Substitutions in a minibinder against RNA polymerase subunit sigma-24

The target is RNA polymerase subunit sigma-24 from unclassified Opitutaceae, possibly a single domain of it.

Target sequence: MNQAPDALSVHGLIAEALVRHEATLFRYATRLLHDADQARDIVQETFAALGSTPPAAWADHTGAWLFTVCRRKALNVLRKQGRMTLLDDEATGRIPSPEADPAALLQHAEDRQQILALVSALPPAQREIVRLRYQEGFSYQEIGEITGRSANHVGVLLHTAVQSMRREWEASNNR

Starting binder sequence: MTKEEFLEEVERLAEEDPEFARRPFPVSKDLLRGPDGLLVARLYLEMVPPEHAARAEAYRRERRR

Predicted starting complex, target first:
């Protein structure tokens, strides 16, 4: 019954994808590249590719498609620059000093800082997968597609990461 | 998932389970602040006291299906 979508419908899908995904895709690319200008270029290229690809290929899983393409483009840049072996520096760019915080809202603010530090301390593959799962909300299968792993392997890495963080959390909060 | 979708799900859990609603961690706007808000809130549910952890595991298992 329905035929190919018209140009206004496709334009609307692309506009929605930009609004929904651009900022988080940029942060993801920046974590991979450690370079905001390169990340911006990769994100622009990713959306150009979305616009030149028939919607049937991506509209049912737009976020996963964007992250897959973005990751591949970013890794290609790192490979050409000889940087594929040094992906850990992002964890050390934070200011680690805790400061005195007021009131009950500070309890959650301190927990927030602790959780972010735990994520930063994970091995790079675990850190990426934890963010894809818990920040972006991707399924194990979608994360597998994005990262080139089986869904089962993604599940193992997530379990390992969460258990590691839970142990450190409990150690820090128990005497 | 969006922050709004996450908050709606937490509110549904709180309505269905008064014990969840009374815990010191109803997910609040403070934990959801900023671009890392969902990451922090969802991991907090994984790592807080056992009653929160058990609920978060059940929630996670449902989504895995």
């Amino acid at each position: 019954m329905n035929q190919a979508p018209d140009a206004l419908s496709v334009h609307g899908l692309i506009a929605e994808a930009l609004v929904r995904h651009e900022a988080t895709l940029f942060r993801y690319a920046t974590r991979l590249l450690h370079d905001a200008d390169q990340a911006r270029d990769i994100v622009q290229e990713t959306f150009a590719a979305l616009g030149s690809t028939p919607p049937a290929a991506w509209a049912d899983h737009t976020g996963a498609w964007l992250f897959t393409v973005c990751r591949r483009k970013a890794l290609n840049v790192l490979r050409k620059q000889g940087r594929m072996t040094l992906l850990d520096d992002e964890a050390t760019g934070r200011i680690p000093s805790p400061e005195a915080d007021p009131a009950a809202l500070l309890q959650h603010a301190e927990d927030r800082q602790q959780i972010l530090a735990l994520v930063s301390a994970l091995p790079p593959a675990q850190r990426e997968i934890v963010r894809l799962r818990y920040q972006e909300g991707f399924s194990y299968q979608e994360i597998g597609e994005i990262t080139g792993r089986s869904a089962n392997h993604v599940g193992v890495l997530l379990h390992t990461a969460v258990q590691s963080m839970r142990r450190e959390w409990e150690a820090s909060n128990n005497r | 998932m969006t922050k709004e979708e996450f908050l709606e799900e937490v509110e549904r859990l709180a309505e269905e389970d008064p014990e969840f609603a009374r815990r010191p961690f109803p997910v609040s706007k403070d934990l959801l602040r900023g671009p890392d808000g969902l990451l922090v809130a969802r991991l907090y549910l994984e790592m807080v006291p056992p009653e929160h952890a058990a609920r978060a595991e059940a929630y996670r298992r449902e989504r895995r299906r």

Every structure and effect described here comes from computational prediction, and none has been measured.

The first design makes Pro49→Ser, and its predicted effect on binding is strongly favorable. Neither residue, in the loop between binder helices 4 and 5, holds a steady target contact, but the surroundings shift. Binder Arg42 gains a hydrogen bond to the backbone of target Arg133, binder Glu57 forms a salt bridge with that arginine, and binder Pro50 settles against target Arg166. Binder Tyr44 and Met47 leave target Ile115, and Met47 also leaves target Leu118. Removing proline's rigid ring may let the helices seat differently. This becomes the working design.

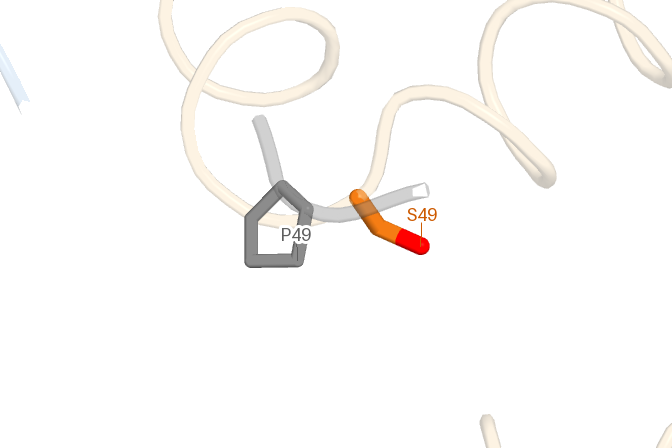
Pro49→Ser, with the old binder laid onto the new pose, the old side chain gray and the new one orange; target residues, blue in these close-ups, are too distant to appear. Only one of the repeated predictions is pictured each time, with dashes for its possible hydrogen bonds; only those that persist from model to model count as bonds in the text.

The Ala21→Ser change is predicted to hurt binding. This position in binder helix 2 has no lasting contact with the target in either form, so the contacts do not explain the loss. Ala21 stays.

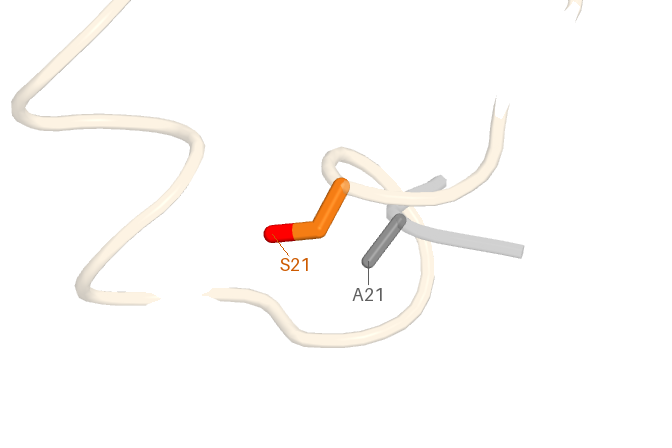
Ala21→Ser, with no target residue near enough to draw.

With Asp30→Gln and Leu39→Glu together, estimated affinity is lower than that of the working design. In binder helix 3, Gln30 gives up the aspartate's contact with target His108. In helix 4, Leu39 lies against target Arg131, Tyr134 and Gln135. Glu39 keeps the latter two, hydrogen bonds to Gln135 through the backbone and forms a salt bridge with Arg131. Binder Asp36 meanwhile loses its own bonds to Arg131 and Gln135, so the glutamate may merely displace a neighbor. Neither substitution can be blamed alone, and both are dropped.

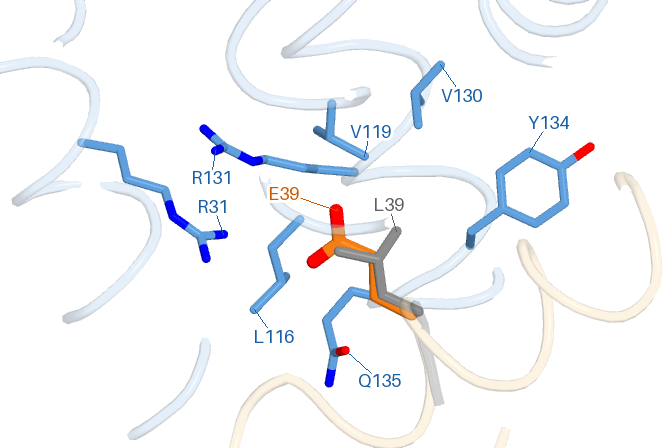
Leu39→Glu among target residues including Arg131, Tyr134 and Gln135.

Val48→Leu has an unfavorable computed effect on binding. The valine, in binder helix 4, rests against target Trp169, and leucine loses that contact despite being larger. The compact, branched shape of valine probably fits better beside the indole ring. Val48 is retained.

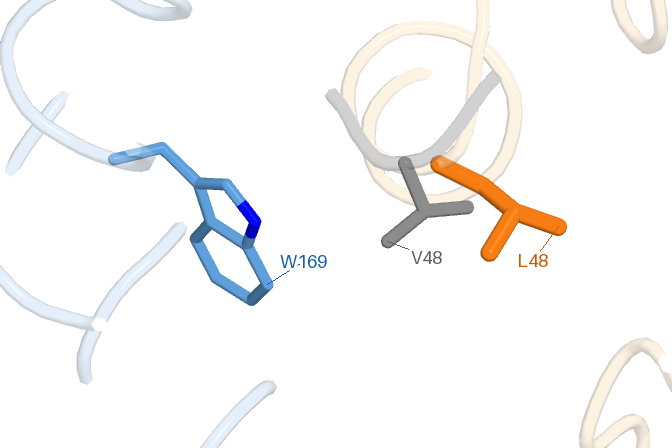
Val48→Leu beside target Trp169.

The Arg42→Ala change weakens modelled binding. From binder helix 4, the arginine lies along target Tyr134 and hydrogen bonds to the backbone of target Arg133 and Tyr134. Alanine still touches the tyrosine but cannot make those bonds, which apparently outweighs any relief from having one less positive charge near Arg133. Arg42 stays.

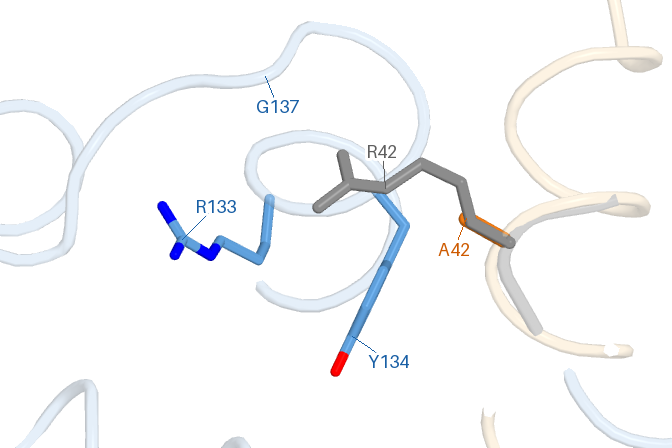
Arg42→Ala with target Arg133, Tyr134 and Gly137.

The Asp30→Ser design's estimated affinity is close to that of the working design. Binder residue 30 trades its contact with target His108 for a backbone hydrogen bond to target Arg112. The His108 contact therefore seems replaceable, but the substitution is not adopted.

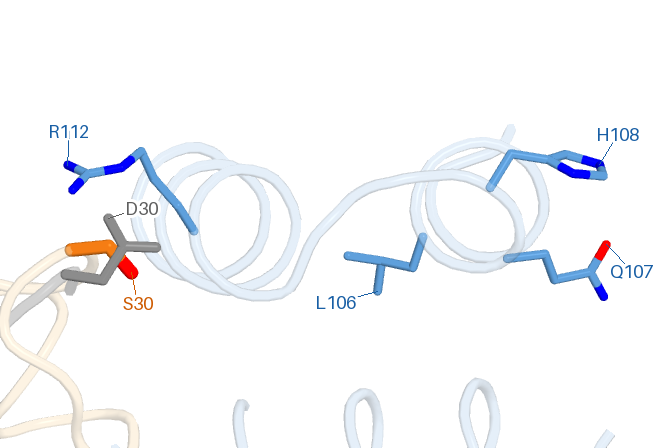
Asp30→Ser near target His108 and Arg112.

For Met1→Gly, the predicted effect on binding is favorable. The methionine at the binder's N-terminus only grazes target Glu136 and Gly137, and glycine makes no steady contact. Binder Asp36 gains a salt bridge with target Arg31 and loses its hydrogen bond to target Gln135, which now meets binder Leu38 and hydrogen bonds with the backbone of binder Leu39. Binder Arg42 moves away from target Arg133, losing both a hydrogen bond and a like-charge encounter. Any benefit looks indirect. Gly1 joins Ser49 in the working design.

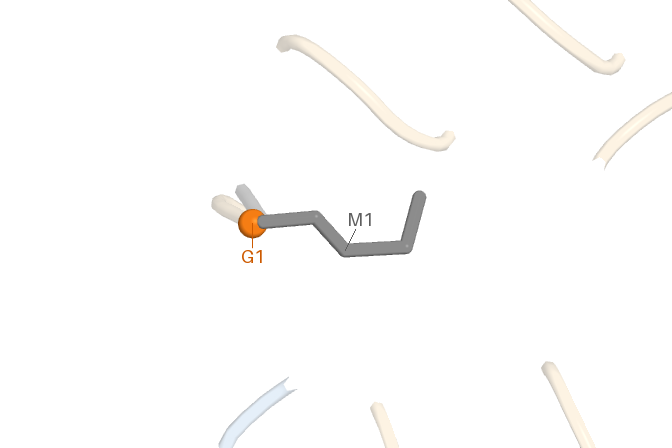
Met1→Gly, with no target residue within drawing range.

The Val10→Ile change is expected to be neutral for binding. Both are branched hydrophobic residues, and neither engages the target from this spot in binder helix 1. The working design keeps valine.

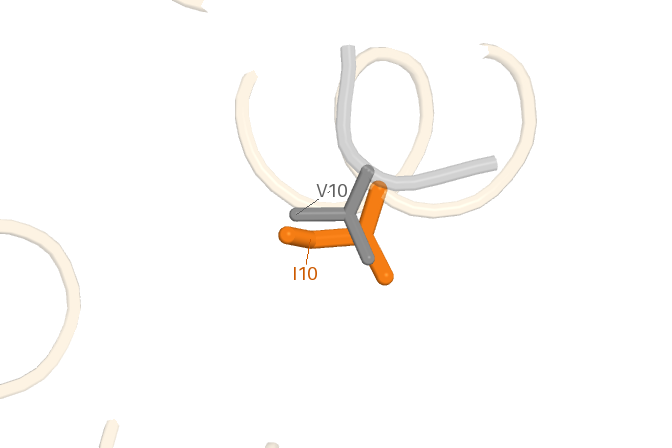
Val10→Ile, with no target residue close enough to show.

The Phe25→Tyr design has a lower estimated affinity than the working design. Neither ring, in binder helix 3, contacts the target consistently, which leaves the cost of the added hydroxyl unexplained. Phe25 stays.

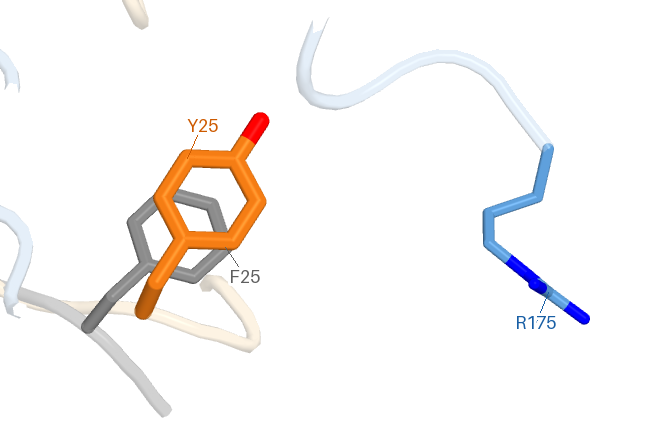
Phe25→Tyr with target Arg175.

Gly37→Leu and Leu38→Ile, made together in binder helix 4, have a strongly unfavorable predicted effect on binding. Gly37 just brushes target Gln135, whereas Leu37 leans on target Arg112. Leu38 sits against Gln135, but Ile38 only skims it and target Tyr134. Binder Leu43 gains contact with target Val130, while binder Leu39 loses its backbone bond to Gln135 and binder Pro50 leaves target Arg166. Added bulk at 37 or altered branching at 38 could be shifting the helix. Both are discarded.

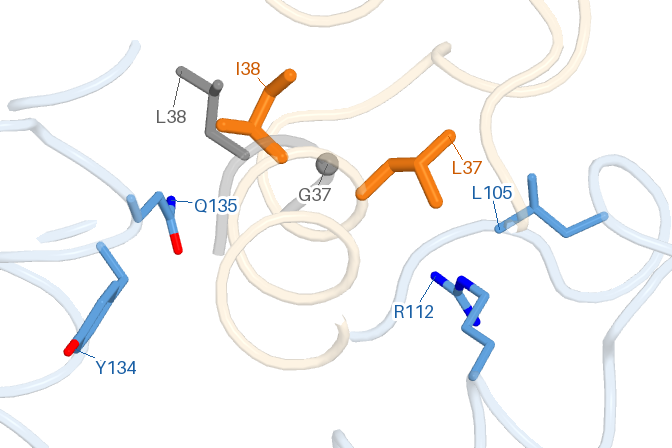
Gly37→Leu and Leu38→Ile with target Leu105, Arg112, Tyr134 and Gln135.

The Leu31→His change is computed to hurt binding. The leucine in binder helix 3 has only a glancing contact with target Arg112, and histidine makes a hydrogen bond to target Asp111. A new polar bond need not be a net gain, perhaps because both partners must shed water to form it. Leu31 remains.

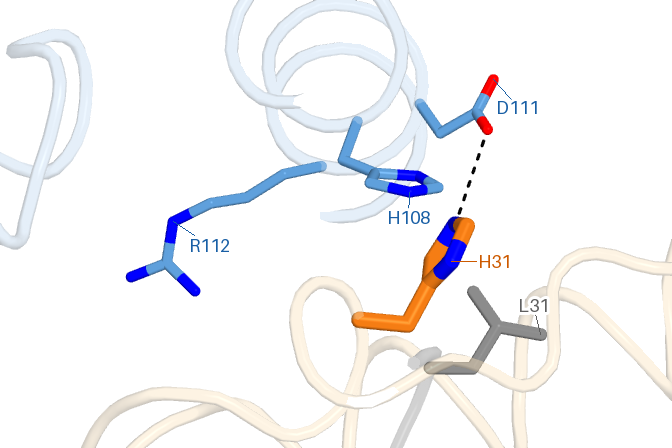
Leu31→His near target His108, Asp111 and Arg112.

The Met47→Glu design's estimated affinity falls far below that of the working design. Met47, in binder helix 4, nestles against target Met165, Arg166 and Trp169. With glutamate, the binder cannot be placed reliably on the target, so no new contacts can be described. The likely problem is a charge in a largely nonpolar site, even with an arginine nearby. Met47 is kept.

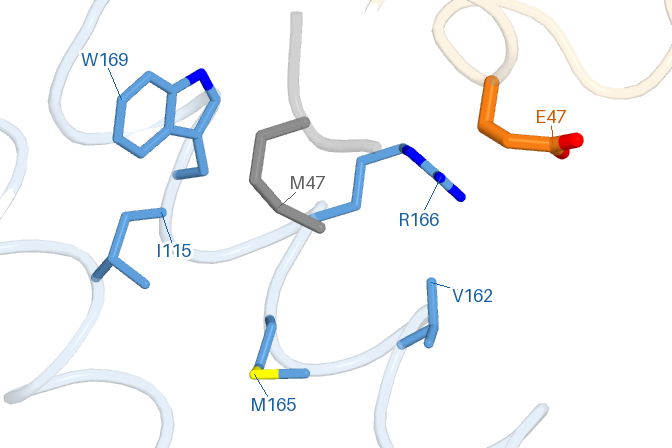
Met47→Glu, with the variant laid onto the earlier pose, among target Ile115, Val162, Met165, Arg166 and Trp169.

Glu15→Ala has essentially no predicted effect on binding. Neither side chain makes a steady target contact from binder helix 1, so this charge appears dispensable. The working design is unchanged.

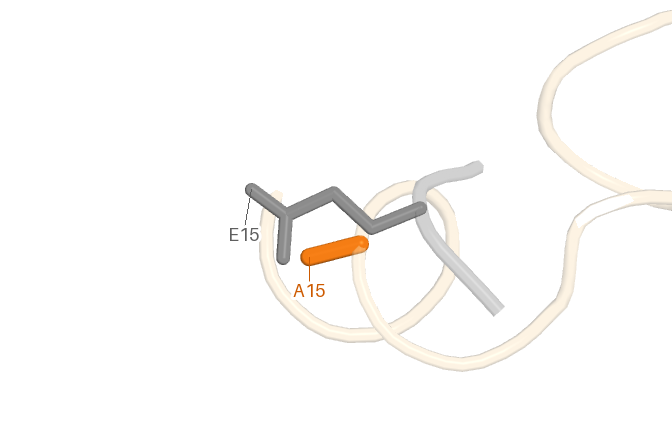
Glu15→Ala, with no target residue near enough to appear.

Combining Leu39→Phe with Pro50→Gln greatly weakens modelled binding. The binder takes a different pose. Residue 39 leaves target Arg131, Tyr134 and Gln135 for target Leu118, Met165, Arg166 and Trp169, roughly the site that binder Met47 normally fills. Residue 50, in binder helix 5, moves from target Arg166 to target Leu116. The phenyl ring may fit poorly in the leucine's place, or the proline may help set the helix arrangement; the pair cannot tell these apart. Neither is kept.

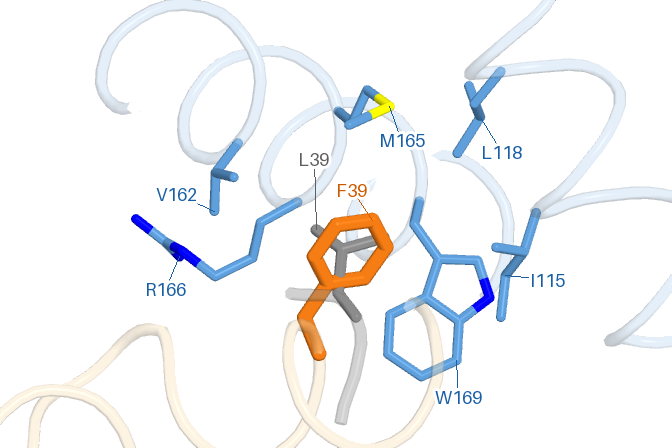
Leu39→Phe, with the old binder laid onto the new pose, among target residues including Leu118, Met165, Arg166 and Trp169.

With Val40→Thr and Ala58→Glu, estimated affinity stays close to that of the working design. Threonine has nearly the shape of valine and, from binder helix 4, keeps its contacts with target Arg112, Ile115 and Leu116. Residue 58, in helix 5, has no steady target contact before or after. The pair is not adopted.

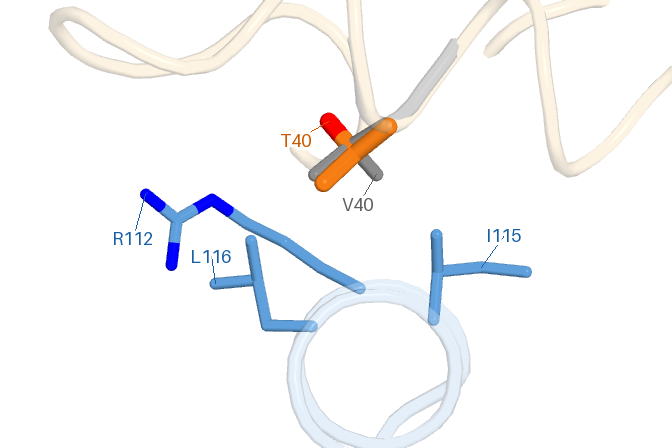
Val40→Thr against target Arg112, Ile115 and Leu116.

The next design pairs Ala21→Ser with Ser28→Leu, and the predicted effect on binding is favorable. Neither position holds a target contact, but near Leu28 in binder helix 3, Val27 and Asp30 now rest against target His108, with Asp30 also forming a hydrogen bond. Binder Pro35 leaves target Arg27, and binder Leu38 and Leu39 lose, respectively, their contact and backbone bond with target Gln135. Since Ala21→Ser alone was unfavorable in an earlier background, Leu28 is the likelier contributor, perhaps by steadying helix 3, though it is never tested alone. Both enter the working design.

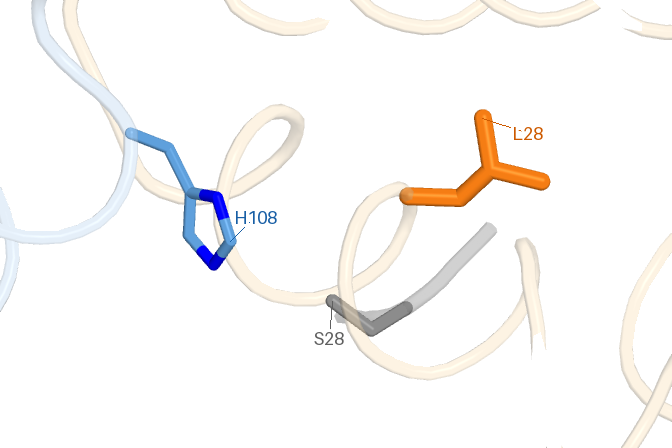
Ser28→Leu with target His108.

The Gly37→Trp change is predicted to hurt binding. The large ring finds no steady target contact, while binder Tyr44 shifts from target Asp111 to Ile115. Together with the earlier design containing Leu37, this suggests that bulk here disturbs the seating of binder helix 4. Gly37 stays.

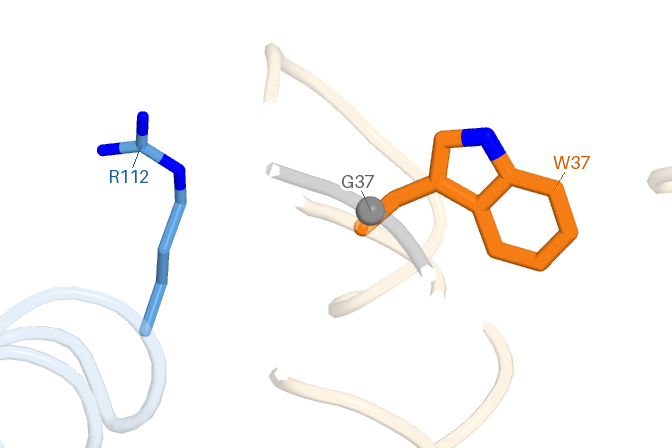
Gly37→Trp near target Arg112.

The design with Gly1→Met and Val40→Thr has an estimated affinity close to that of the working design. Binder Met1 again grazes target Glu136 and Gly137, and binder Thr40 keeps the valine's contacts while adding a hydrogen bond to target Arg112. Binder Arg42 regains its bond to the backbone of target Arg133, and replaces binder Arg61 as the like charge beside it. The substitutions may offset each other, or glycine's earlier advantage may depend on background. Neither is carried forward.

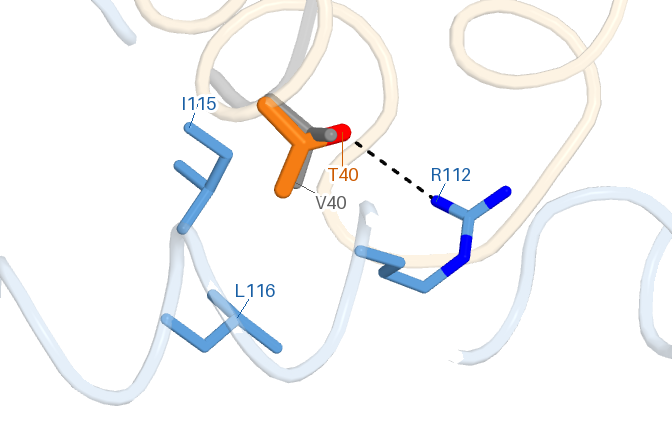
Val40→Thr with target Arg112, Ile115 and Leu116.

Leu43→Ala with Arg64→His has a roughly neutral computed effect on binding. Leu43, in binder helix 4, fits against target Ile115, Val130 and Tyr134, whereas alanine only just reaches Ile115 and Tyr134. In helix 5, His64 loses the arginine's faint contact with target Gly137. Binder Tyr44 and Met47 move onto Ile115, possibly compensating for the smaller side chain, although Tyr44 leaves target Asp111 and binder Leu39 and Glu46 lose their contact and hydrogen bond, respectively, with Tyr134. The pair is not adopted.

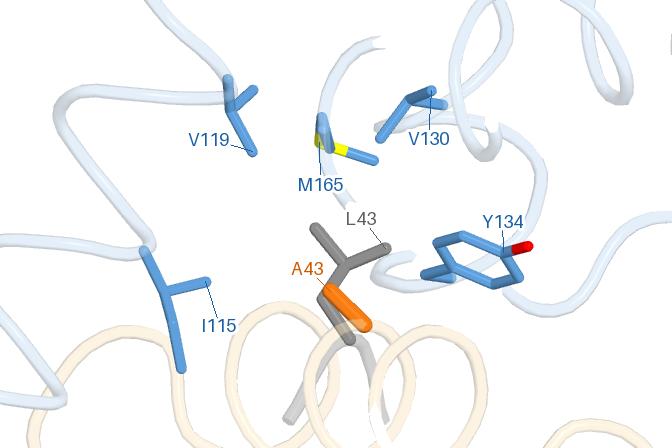
Leu43→Ala among target Ile115, Val119, Val130, Tyr134 and Met165.

The best design overall carries Met1→Gly, Ala21→Ser, Ser28→Leu and Pro49→Ser. It has a confidently modelled interface and is predicted to bind far better than the starting binder, although none of the substituted residues contacts the target steadily.

Final binder sequence: GTKEEFLEEVERLAEEDPEFSRRPFPVLKDLLRGPDGLLVARLYLEMVSPEHAARAEAYRRERRR

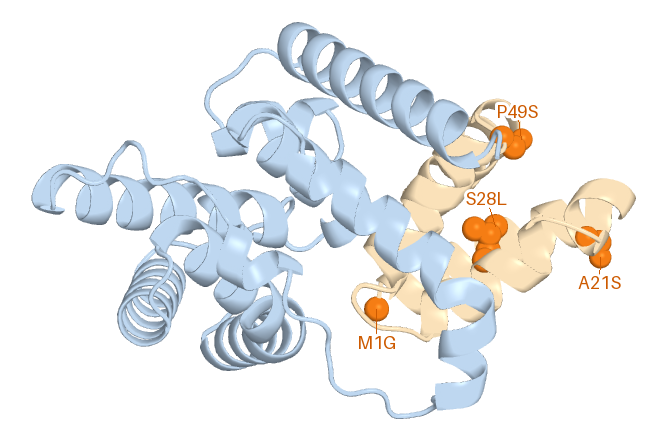
The final complex, with the target pale blue, the binder pale orange and side chains that differ from the start shown as orange spheres.

The predictions favor a binder whose helix 4 presents mostly nonpolar side chains to the target surface formed by Ile115, Leu116, Val130, Tyr134, Met165 and Trp169. They favor methionine over a charged glutamate at binder position 47, compact valine at 48 against target Trp169, and leucine at 39 against target Arg131, Tyr134 and Gln135, though position 39 was only changed in pairs. Binder position 40 accepts valine or the similarly shaped threonine, and 43 tolerates alanine in the one pair tried.

Around that core, the predictions favor binder Arg42 reaching the backbone of target Tyr134. The best model also pairs binder Glu46 and Glu57 with target Arg166 and Arg133, and sets binder Val27 and Asp30 against target His108, though only Asp30 among these was varied. Away from the contacts, serine at binder position 49 gives the clearest predicted gain, with plainer gains from Gly1 and from Leu28 together with Ser21. The predictions disfavor a negative charge at binder position 47, bulk at 37, histidine at 31 and tyrosine at 25, and they give no reason to count an added hydrogen bond or salt bridge as an improvement in itself.